Side-chain recognition between an antibody Fv and an Acinetobacter DUF4325 protein

The target is a DUF4325 domain-containing protein from Acinetobacter, and the sequence used may represent just one domain of it. Its modelled binding site spans a strand, helices and adjoining loops, where aromatic and aliphatic side chains lie among charged ones.

Target sequence: MMEDYMLIDVAENFSDSPSGRYSSDGKYSGENFLNLWLLPNISKYKKIILDFSGVLGYGSSFLEEAFGGLVRKTNMSKDEFTSKIEIRSSNDPFLISEINQYVDEELKRNKC

Starting Fv sequence: VH: EVTLKESGPALVKPTQTLTLTCTFSGFSDSSVFFILGWIRQPPGKALEWLANINVLDDKHYNPSLKNRLTISKDTSKNQVVLTMTNMDPVDTATYYCARGFARAFDVWGQGTMVTVSS VL: DIQMTQSPSSLSASVGDRVTITCLASEDINKYLAWYQQKPGKAPKLLIYAADKLQSGVPSRFSGSGSGTDYTLTISSLQPEDFATYYCQQKKGKSATFGGGTKVEIK

The two are predicted to dock like this:
């Protein structure tokens, strides 16, 4: 039975300033976040809640590799992404829209 | 089910180095969100946080003790090790390892009593 | 370093009483506060995390509240099994700090 949800405090569990795209860029990269936190957990929980409220800054390459990369590697639909991933941020109103932009752009690449 | 067990010496002489091991098991998706900490409690006194380590090998120490503490992990053995140098009778305490959750500690070991005396 | 001042240090109450324990932080800790119960000879047990969220398996008579620097644990109807020492703990940053504890004794 799949558990209801997992809460990940990004600043506590990963980094308060994640940056970089690939593992070769550093340990707080988008690829590391995807491989260590997202991919292992998306099949185990109905929802993953990502709280960015403690994060001081993040790079666009980090966000694209983590979230665009999730769609790229799993081939999930937008509906699946929205049901599985909840982004919380108390201090950055543009974070959610930026993440959605990367997801939407990756989904467009898969259309024929 | 997640379980934690502390092991180490029950008696240490002053100036010696204490080494404690936390062995963990029962993680369904082991190290991904794994944070493990050490907390101690002198007899009849409050809890004192010592150190944390996470899956990315990030280490954080109690600032008042940081020059005496070293935390490390060996994921192949499911172990986290705390080393504390220059032990003194005031360091007599029960030492706990605990799993980090939501900036708190949700699973604790039973604790191990360490007495520092001649 | 963030100081946690917990009060009272001890209290006596009867079964069925409402019990309130407070913690004051030396600076705003943004609800990054936990409450623990500890019985003699046992490890602490997490009751409340994130100031007001009840840990799984904890009875609903326990509740947490507060924000900023001021936080409260409430036991709505004290039971015989609730006599214990209670600790608050903050972790706003990378270091954790515990309060001094509140011993709850049943008359």
């Amino acid at each position: 039975m799949m558990e209801d949800y997992m809460l990940i405090d990004v600043a506590e569990n990963f980094s308060d300033s994640p940056s970089g795209r690939y593992s070769s860029d550093g340990k707080y990269s988008g690829e590391n976040f995807l491989n260590l936190w997202l991919l292992p957990n998306i099949s185990k929980y109905k929802k993953i809640i990502l709280d960015f409220s403690g994060v001081l800054g993040y790079g666009s390459s980090f966000l694209e590799e983590a979230f665009g990369g999730l769609v790229r590697k799993t081939n999930m639909s937008k509906d699946e992404f929205t049901s599985k991933i909840e982004i919380r941020s108390s201090n950055d109103p543009f974070l959610i829209s930026e993440i959605n932009q990367y997801v939407d752009e990756e989904l467009k690449r898969n259309k024929c | 089910e997640v379980t934690l067990k502390e092991s180490g010496p029950a008696l240490v002489k002053p100036t010696q180095t204490l080494t404690l091991t936390c062995t963990f098991s029962g993680f369904s998706d082991s190290s991904v969100f794994f944070i493990l900490g050490w907390i101690r409690q002198p007899p009849g006194k409050a809890l004192e946080w010592l150190a944390n380590i996470n899956v990315l090998d990030d280490k954080h120490y109690n600032p008042s003790l940081k020059n005496r503490l070293t935390i490390s992990k060996d994921t192949s053995k499911n172990q986290v090790v705390l080393t504390m140098t220059n032990m003194d009778p005031v360091d007599t305490a029960t030492y706990y390892c605990a799993r980090g959750f939501a900036r708190a500690f949700d699973v604790w070991g039973q604790g191990t009593m360490v007495t520092v005396s001649s | 370093d963030i100081q946690m001042t917990q009060s009272p240090s001890s209290l006596s109450a009867s079964v069925g009483d409402r019990v309130t324990i407070t913690c004051l932080a030396s600076e705003d800790i943004n609800k990054y506060l936990a409450w623990y119960q500890q019985k003699p000879g046992k490890a602490p047990k997490l009751l409340i995390y994130a100031a007001d969220k009840l840990q799984s398996g904890v009875p609903s008579r326990f509740s947490g509240s507060g924000s900023g620097t001021d936080y409260t644990l409430t036991i709505s109807s004290l039971q015989p099994e609730d006599f214990a020492t209670y600790y608050c703990q903050q972790k706003k940053g990378k270091s954790a700090t515990f309060g001094g504890g509140t011993k709850v004794e049943i008359k």

Binder residues are marked HC for the heavy chain or LC for the light chain, and unmarked residues belong to the target. Numbering is sequential along each chain and follows no antibody scheme. Every structure and outcome here is computed, and none has been confirmed by experiment.

In the starting model, CDR-H1 and CDR-H2 cover target M6, F14, Y28 and W37, while basic residues of CDR-H3 and CDR-L3 face target D9, E12 and D16. Each variant is compared with the parent sequence, meaning the best design up to that point.

1. Introduced into the parent sequence, HC D57W produces no net change in predicted binding. The CDR-H2 aspartate only grazes target K27, and the tryptophan finds no lasting partner. The position seems to lie outside the working interface, where even exchanging a charge for a large ring matters little. HC D57 is retained.

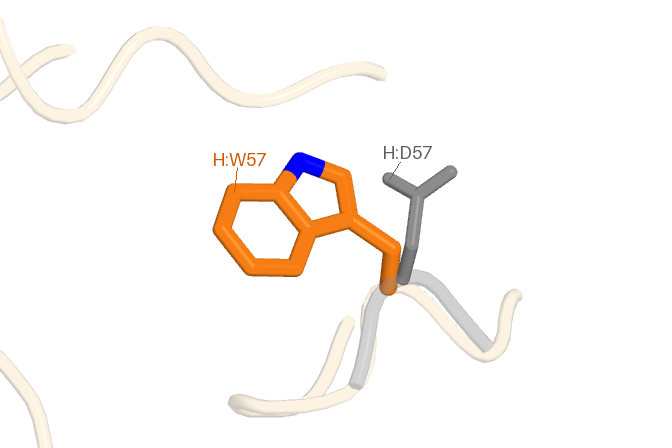
HC D57W is shown with the old side chain in gray and the new in orange; target residues, blue in close-ups, are too distant to appear here. The close-ups each come from a single predicted structure, whose polar contacts are dashed; a bond that most other predictions lack is treated as absent in the text.

2. Within the binder, the HC R103K mutation greatly decreases predicted affinity. In CDR-H3, the arginine forms salt bridges with target D9 and E12 and rests against E12, whereas the lysine variant cannot be placed reliably. Since the charge is preserved, the loss suggests a need for the guanidinium group, whose reach and flat array of hydrogen-bond donors suit carboxylates. The arginine stays.

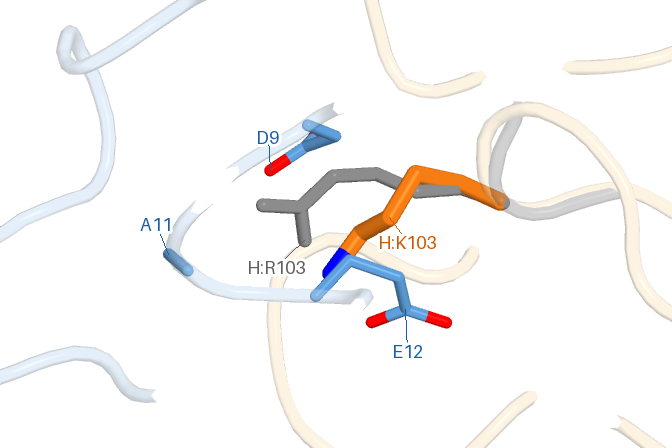
HC R103K, with the variant laid onto the parent's pose, is shown beside target D9, A11 and E12.

3. In terms of modelled binding, HC V32Y leaves the binder on par with the parent sequence. The CDR-H1 valine brushes target L36 and W37, while tyrosine settles against L36. The closer contact brings no evident benefit, perhaps because much of the ring remains exposed, and the mutation is not carried forward.

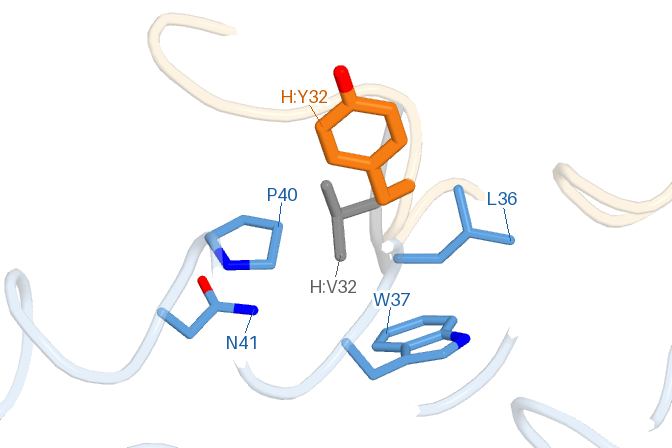
HC V32Y is shown with target L36, W37, P40 and N41.

4. Predicted binding after HC L56F is far worse than that of the parent sequence. This CDR-H2 leucine lies against target F14 and Y28 and makes a backbone hydrogen bond to K27. With phenylalanine, no dependable arrangement of the complex emerges. An aromatic patch might seem to invite another ring, but the larger, flatter side chain is presumably harder to accommodate. Leucine is kept.

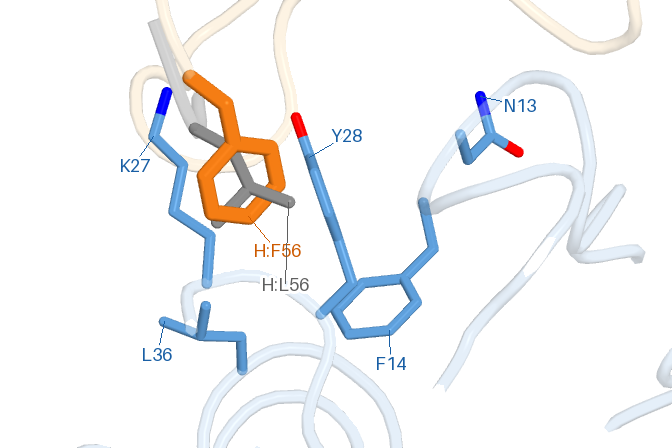
HC L56F is shown with target N13, F14, K27, Y28 and L36.

5. Placed in the parent sequence, HC F33W produces essentially no change in computed binding. The CDR-H1 phenylalanine contacts target M6 and W37, and tryptophan keeps both while also reaching L36. This hydrophobic surface apparently tolerates the larger ring without rewarding it, so the parent sequence stands.

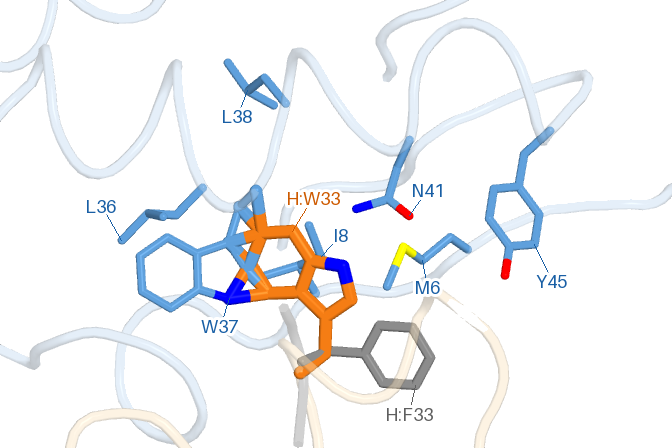
HC F33W is shown among target residues including M6, I8, L36, W37 and N41.

6. The HC L56I mutation sharply decreases the binder's expected affinity. Leucine's packing with target F14 and Y28 and its backbone hydrogen bond to K27 give way to a complex too uncertain to interpret. The two isomers match in size and are similarly hydrophobic, which points to shape: isoleucine branches next to the backbone and may fit the patch or the loop poorly. HC L56 remains.

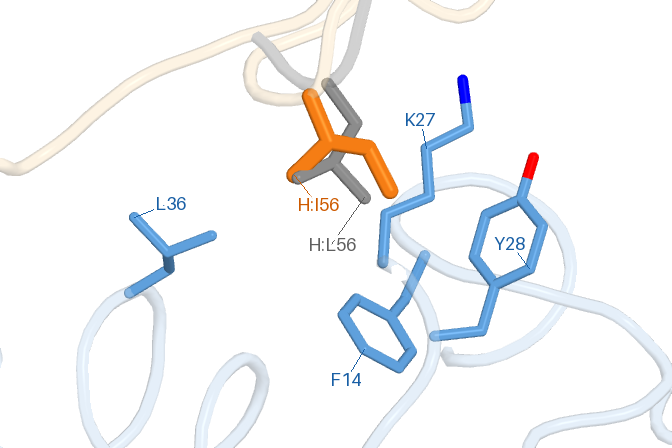
HC L56I is shown with target F14, K27, Y28 and L36.

7. In terms of predicted binding, HC A102L makes the binder superior to the parent sequence. The CDR-H3 alanine has no persistent contact with the target, but leucine reaches L7 on the strand. The longer side chain probably buries nonpolar surface that a methyl group leaves uncovered. HC A102L becomes part of the parent sequence.

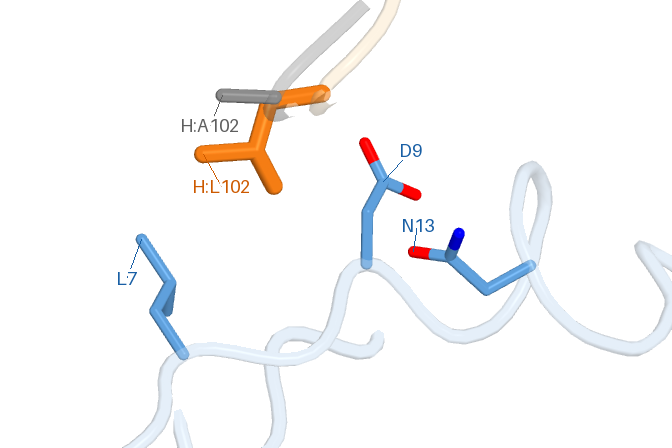
HC A102L is shown with target L7, D9 and N13.

8. Modelled binding after HC I35F is much worse than that of the parent sequence. The CDR-H1 isoleucine sits against target E12, a reminder that glutamate offers methylene groups for packing as well as a charge. The phenylalanine variant yields no trustworthy pose. Its ring may crowd a glutamate that HC R103 and LC K91 also touch, and the mutation is set aside.

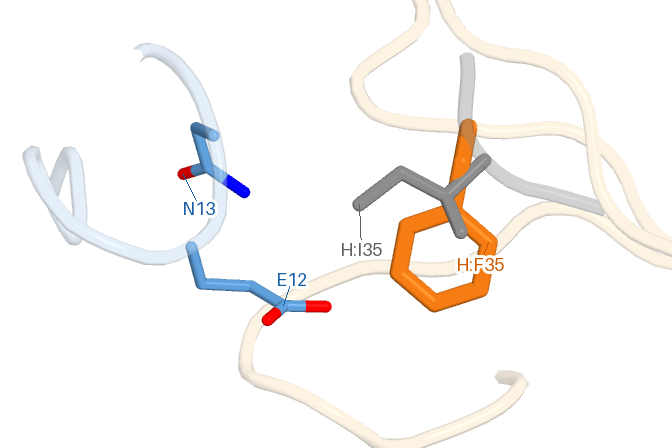
HC I35F is shown with target E12 and N13.

9. Introduced into the parent sequence, HC D58S produces a large loss in predicted binding. The CDR-H2 aspartate forms a salt bridge with target K27 and both hydrogen-bonds to and leans on Y28. Serine, shorter and neutral, retains only a glancing contact with Y28. A hydrogen bond appears between HC N54 and the backbone of target E12, but evidently does not compensate. The aspartate is retained.

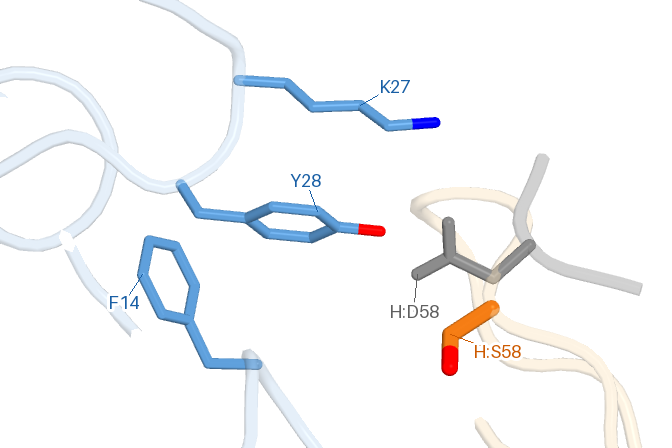
HC D58S is shown with target F14, K27 and Y28.

10. Within the binder, HC R103L strongly decreases computed affinity. In the present parent sequence, the arginine pairs with target D9 and lies along E12; with leucine, the binder's placement is uncertain. A nonpolar side chain can neither balance nor hydrogen-bond to these carboxylates, which plausibly explains the loss. The parent sequence is unchanged.

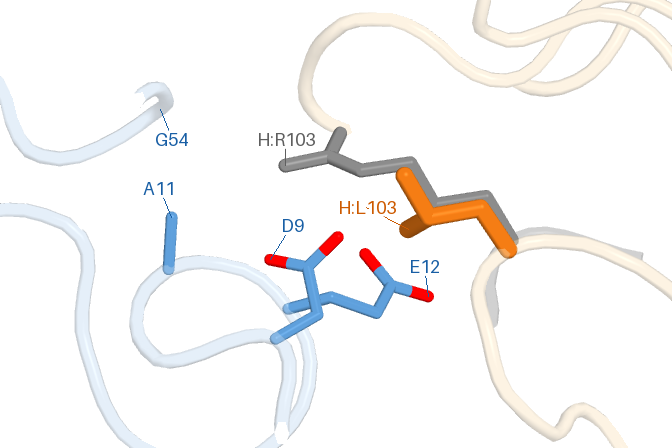
HC R103L, with the variant laid onto the parent's pose, is shown beside target D9, A11, E12 and G54.

11. In terms of expected binding, HC L56F, now made in the presence of HC L102, renders the binder inferior to the parent sequence. Here the complex can be interpreted: phenylalanine keeps leucine's contacts with target F14 and Y28 and the backbone hydrogen bond, and adds packing against K27. Elsewhere, HC D58 stops packing against Y28, and HC F33 loses a contact with target N41. The ring seems to fit at the expense of other residues, and leucine is again kept.

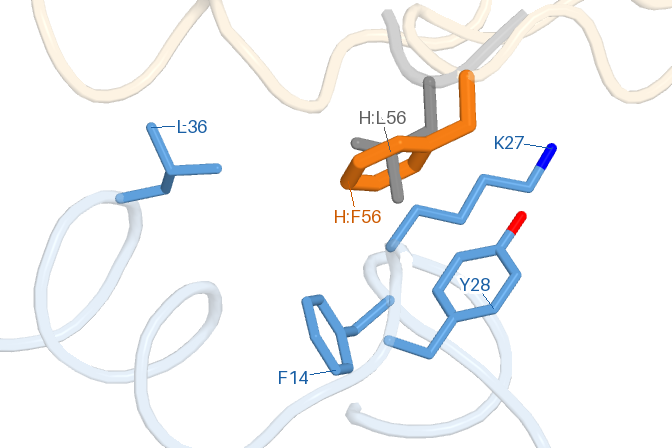
HC L56F is shown with target F14, K27, Y28 and L36.

12. Predicted binding after LC K91R is far poorer than that of the parent sequence. The CDR-L3 lysine lies against target E12 and forms a salt bridge with it, while the arginine variant has no well-defined pose. Positive charge alone appears insufficient, possibly because the broad guanidinium group does not fit where a compact ammonium group does. The lysine stays.

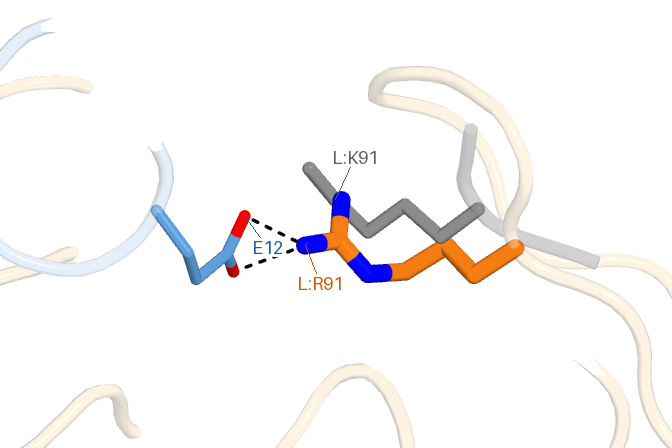
LC K91R is shown with target E12.

13. Placed in the parent sequence, LC K91N produces a steep loss in modelled binding. Asparagine lacks both the charge for lysine's salt bridge with target E12 and the aliphatic stem for packing beside it. No reliable structure is available to confirm this reading, but together with the arginine result it suggests that charge and shape both count. The mutation is dropped.

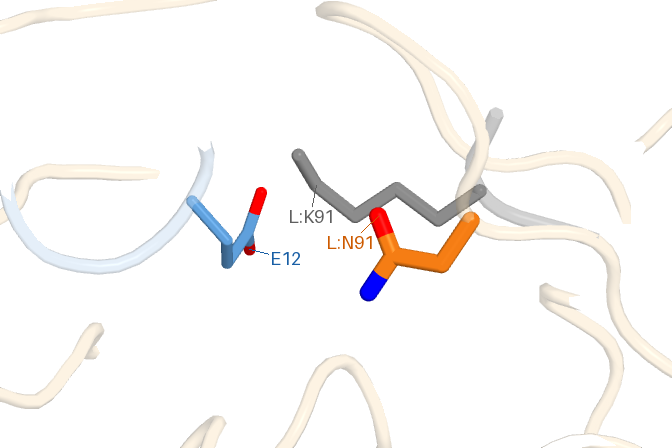
LC K91N, with the variant laid onto the parent's pose, is shown beside target E12.

14. The HC R103N mutation greatly decreases the binder's predicted affinity. In place of arginine's salt bridge to target D9 and packing with E12, asparagine merely skims D9 and N13, and the binder shifts. LC Y32 now contacts target L7 and hydrogen-bonds to D51, and LC K53 meets target Y5. Meanwhile, HC F33 leaves target M6 and N41, and HC I35 leaves E12. The arginine, which is retained, appears to help set the orientation of the whole Fv.

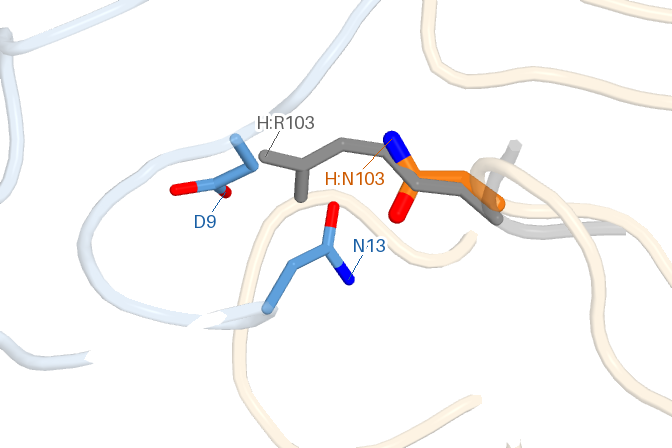
HC R103N, with the parent laid onto the variant's pose, is shown beside target D9 and N13.

15. In terms of computed binding, HC D29T makes the binder superior to the parent sequence. This CDR-H1 aspartate forms a salt bridge with target K44 in the starting model but hardly reaches it in the current parent, and threonine makes no stable contact. Elsewhere, HC L56 gains packing with target W37, while HC F33 loses W37 and N41. These contacts do not clearly explain the gain, which may reflect an adjustment of the loop. HC D29T is carried forward.

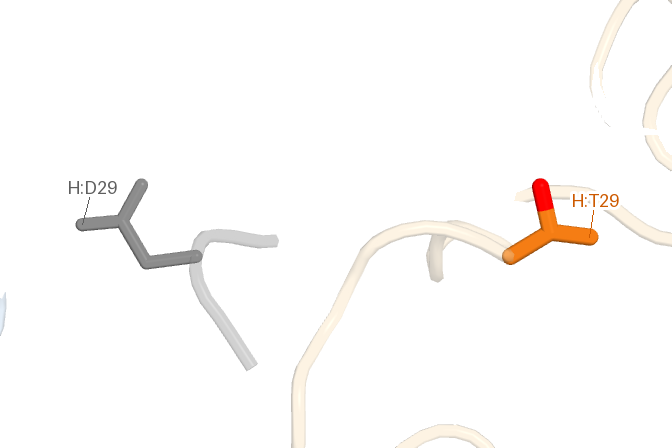
HC D29T is shown with the parent laid onto the variant's pose and no target residue near enough to draw.

16. Predicted binding after HC F33L is better than that of the parent sequence. Phenylalanine now rests on target M6 and I8, and leucine keeps the same partners, while HC N54 gains a hydrogen bond to the backbone of target E12. The smaller side chain may let the loops seat more favorably, although the neutral result with tryptophan argues against a simple size rule. HC F33L is adopted.

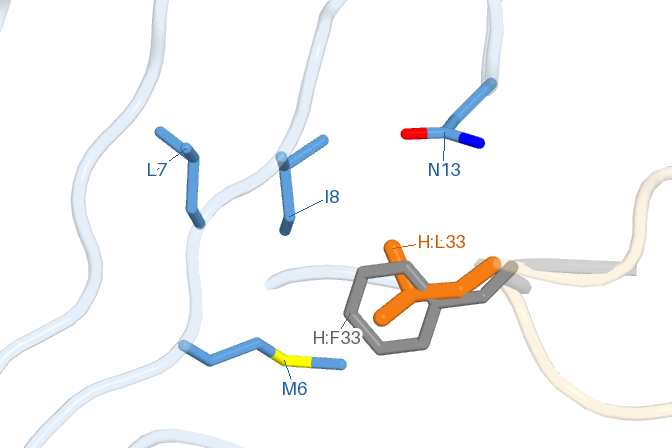
HC F33L is shown with target M6, L7, I8 and N13.

The best design of the series combines HC D29T, HC F33L and HC A102L. Its predicted binding is far better than that of the starting Fv, and its interface is modelled with confidence.

Final Fv sequence: VH: EVTLKESGPALVKPTQTLTLTCTFSGFSTSSVLFILGWIRQPPGKALEWLANINVLDDKHYNPSLKNRLTISKDTSKNQVVLTMTNMDPVDTATYYCARGFLRAFDVWGQGTMVTVSS VL: DIQMTQSPSSLSASVGDRVTITCLASEDINKYLAWYQQKPGKAPKLLIYAADKLQSGVPSRFSGSGSGTDYTLTISSLQPEDFATYYCQQKKGKSATFGGGTKVEIK

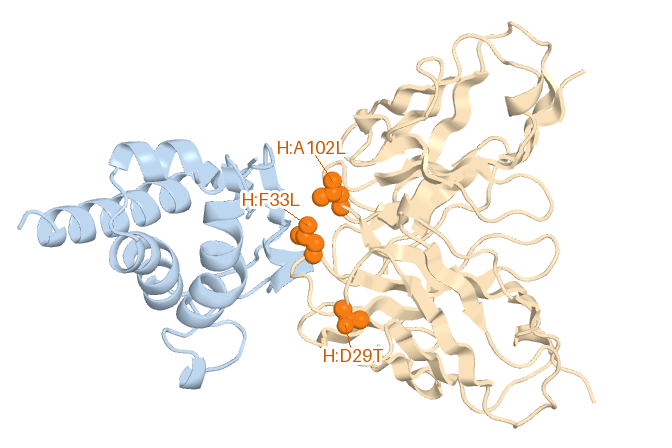
The whole final complex is shown with the target in pale blue, the binder in pale orange and the side chains that differ from the start as orange spheres.

The predictions favor a binder that meets the target's acidic residues with particular basic side chains: arginine at HC 103 for D9 and lysine at LC 91 for E12, with isoleucine at HC 35 packed beside that glutamate. At the neighboring aromatic patch, they favor leucine at HC 56 against F14, Y28 and W37, and aspartate at HC 58 to engage K27 and Y28. These positions appear to carry the interface, since every replacement tried at them lowers predicted binding. The final model also pairs LC K94 with D16, HC V55 with W37 and HC N54 with the E12 backbone, though no variant tests those positions.

Along the target's strand, the predictions favor medium-sized aliphatic side chains, with leucine at HC 102 reaching L7 and leucine at HC 33 covering M6 and I8. Threonine is preferred to aspartate at HC 29, for reasons the contacts leave open.

The models disfavor removing the charge at HC 58, HC 103 or LC 91, and they also penalize seemingly conservative exchanges, whether between lysine and arginine at the two basic positions or from leucine to isoleucine at HC 56. Added aromatic bulk brings no predicted advantage at HC 32, HC 33 or HC 57, and is best avoided at HC 35 and HC 56.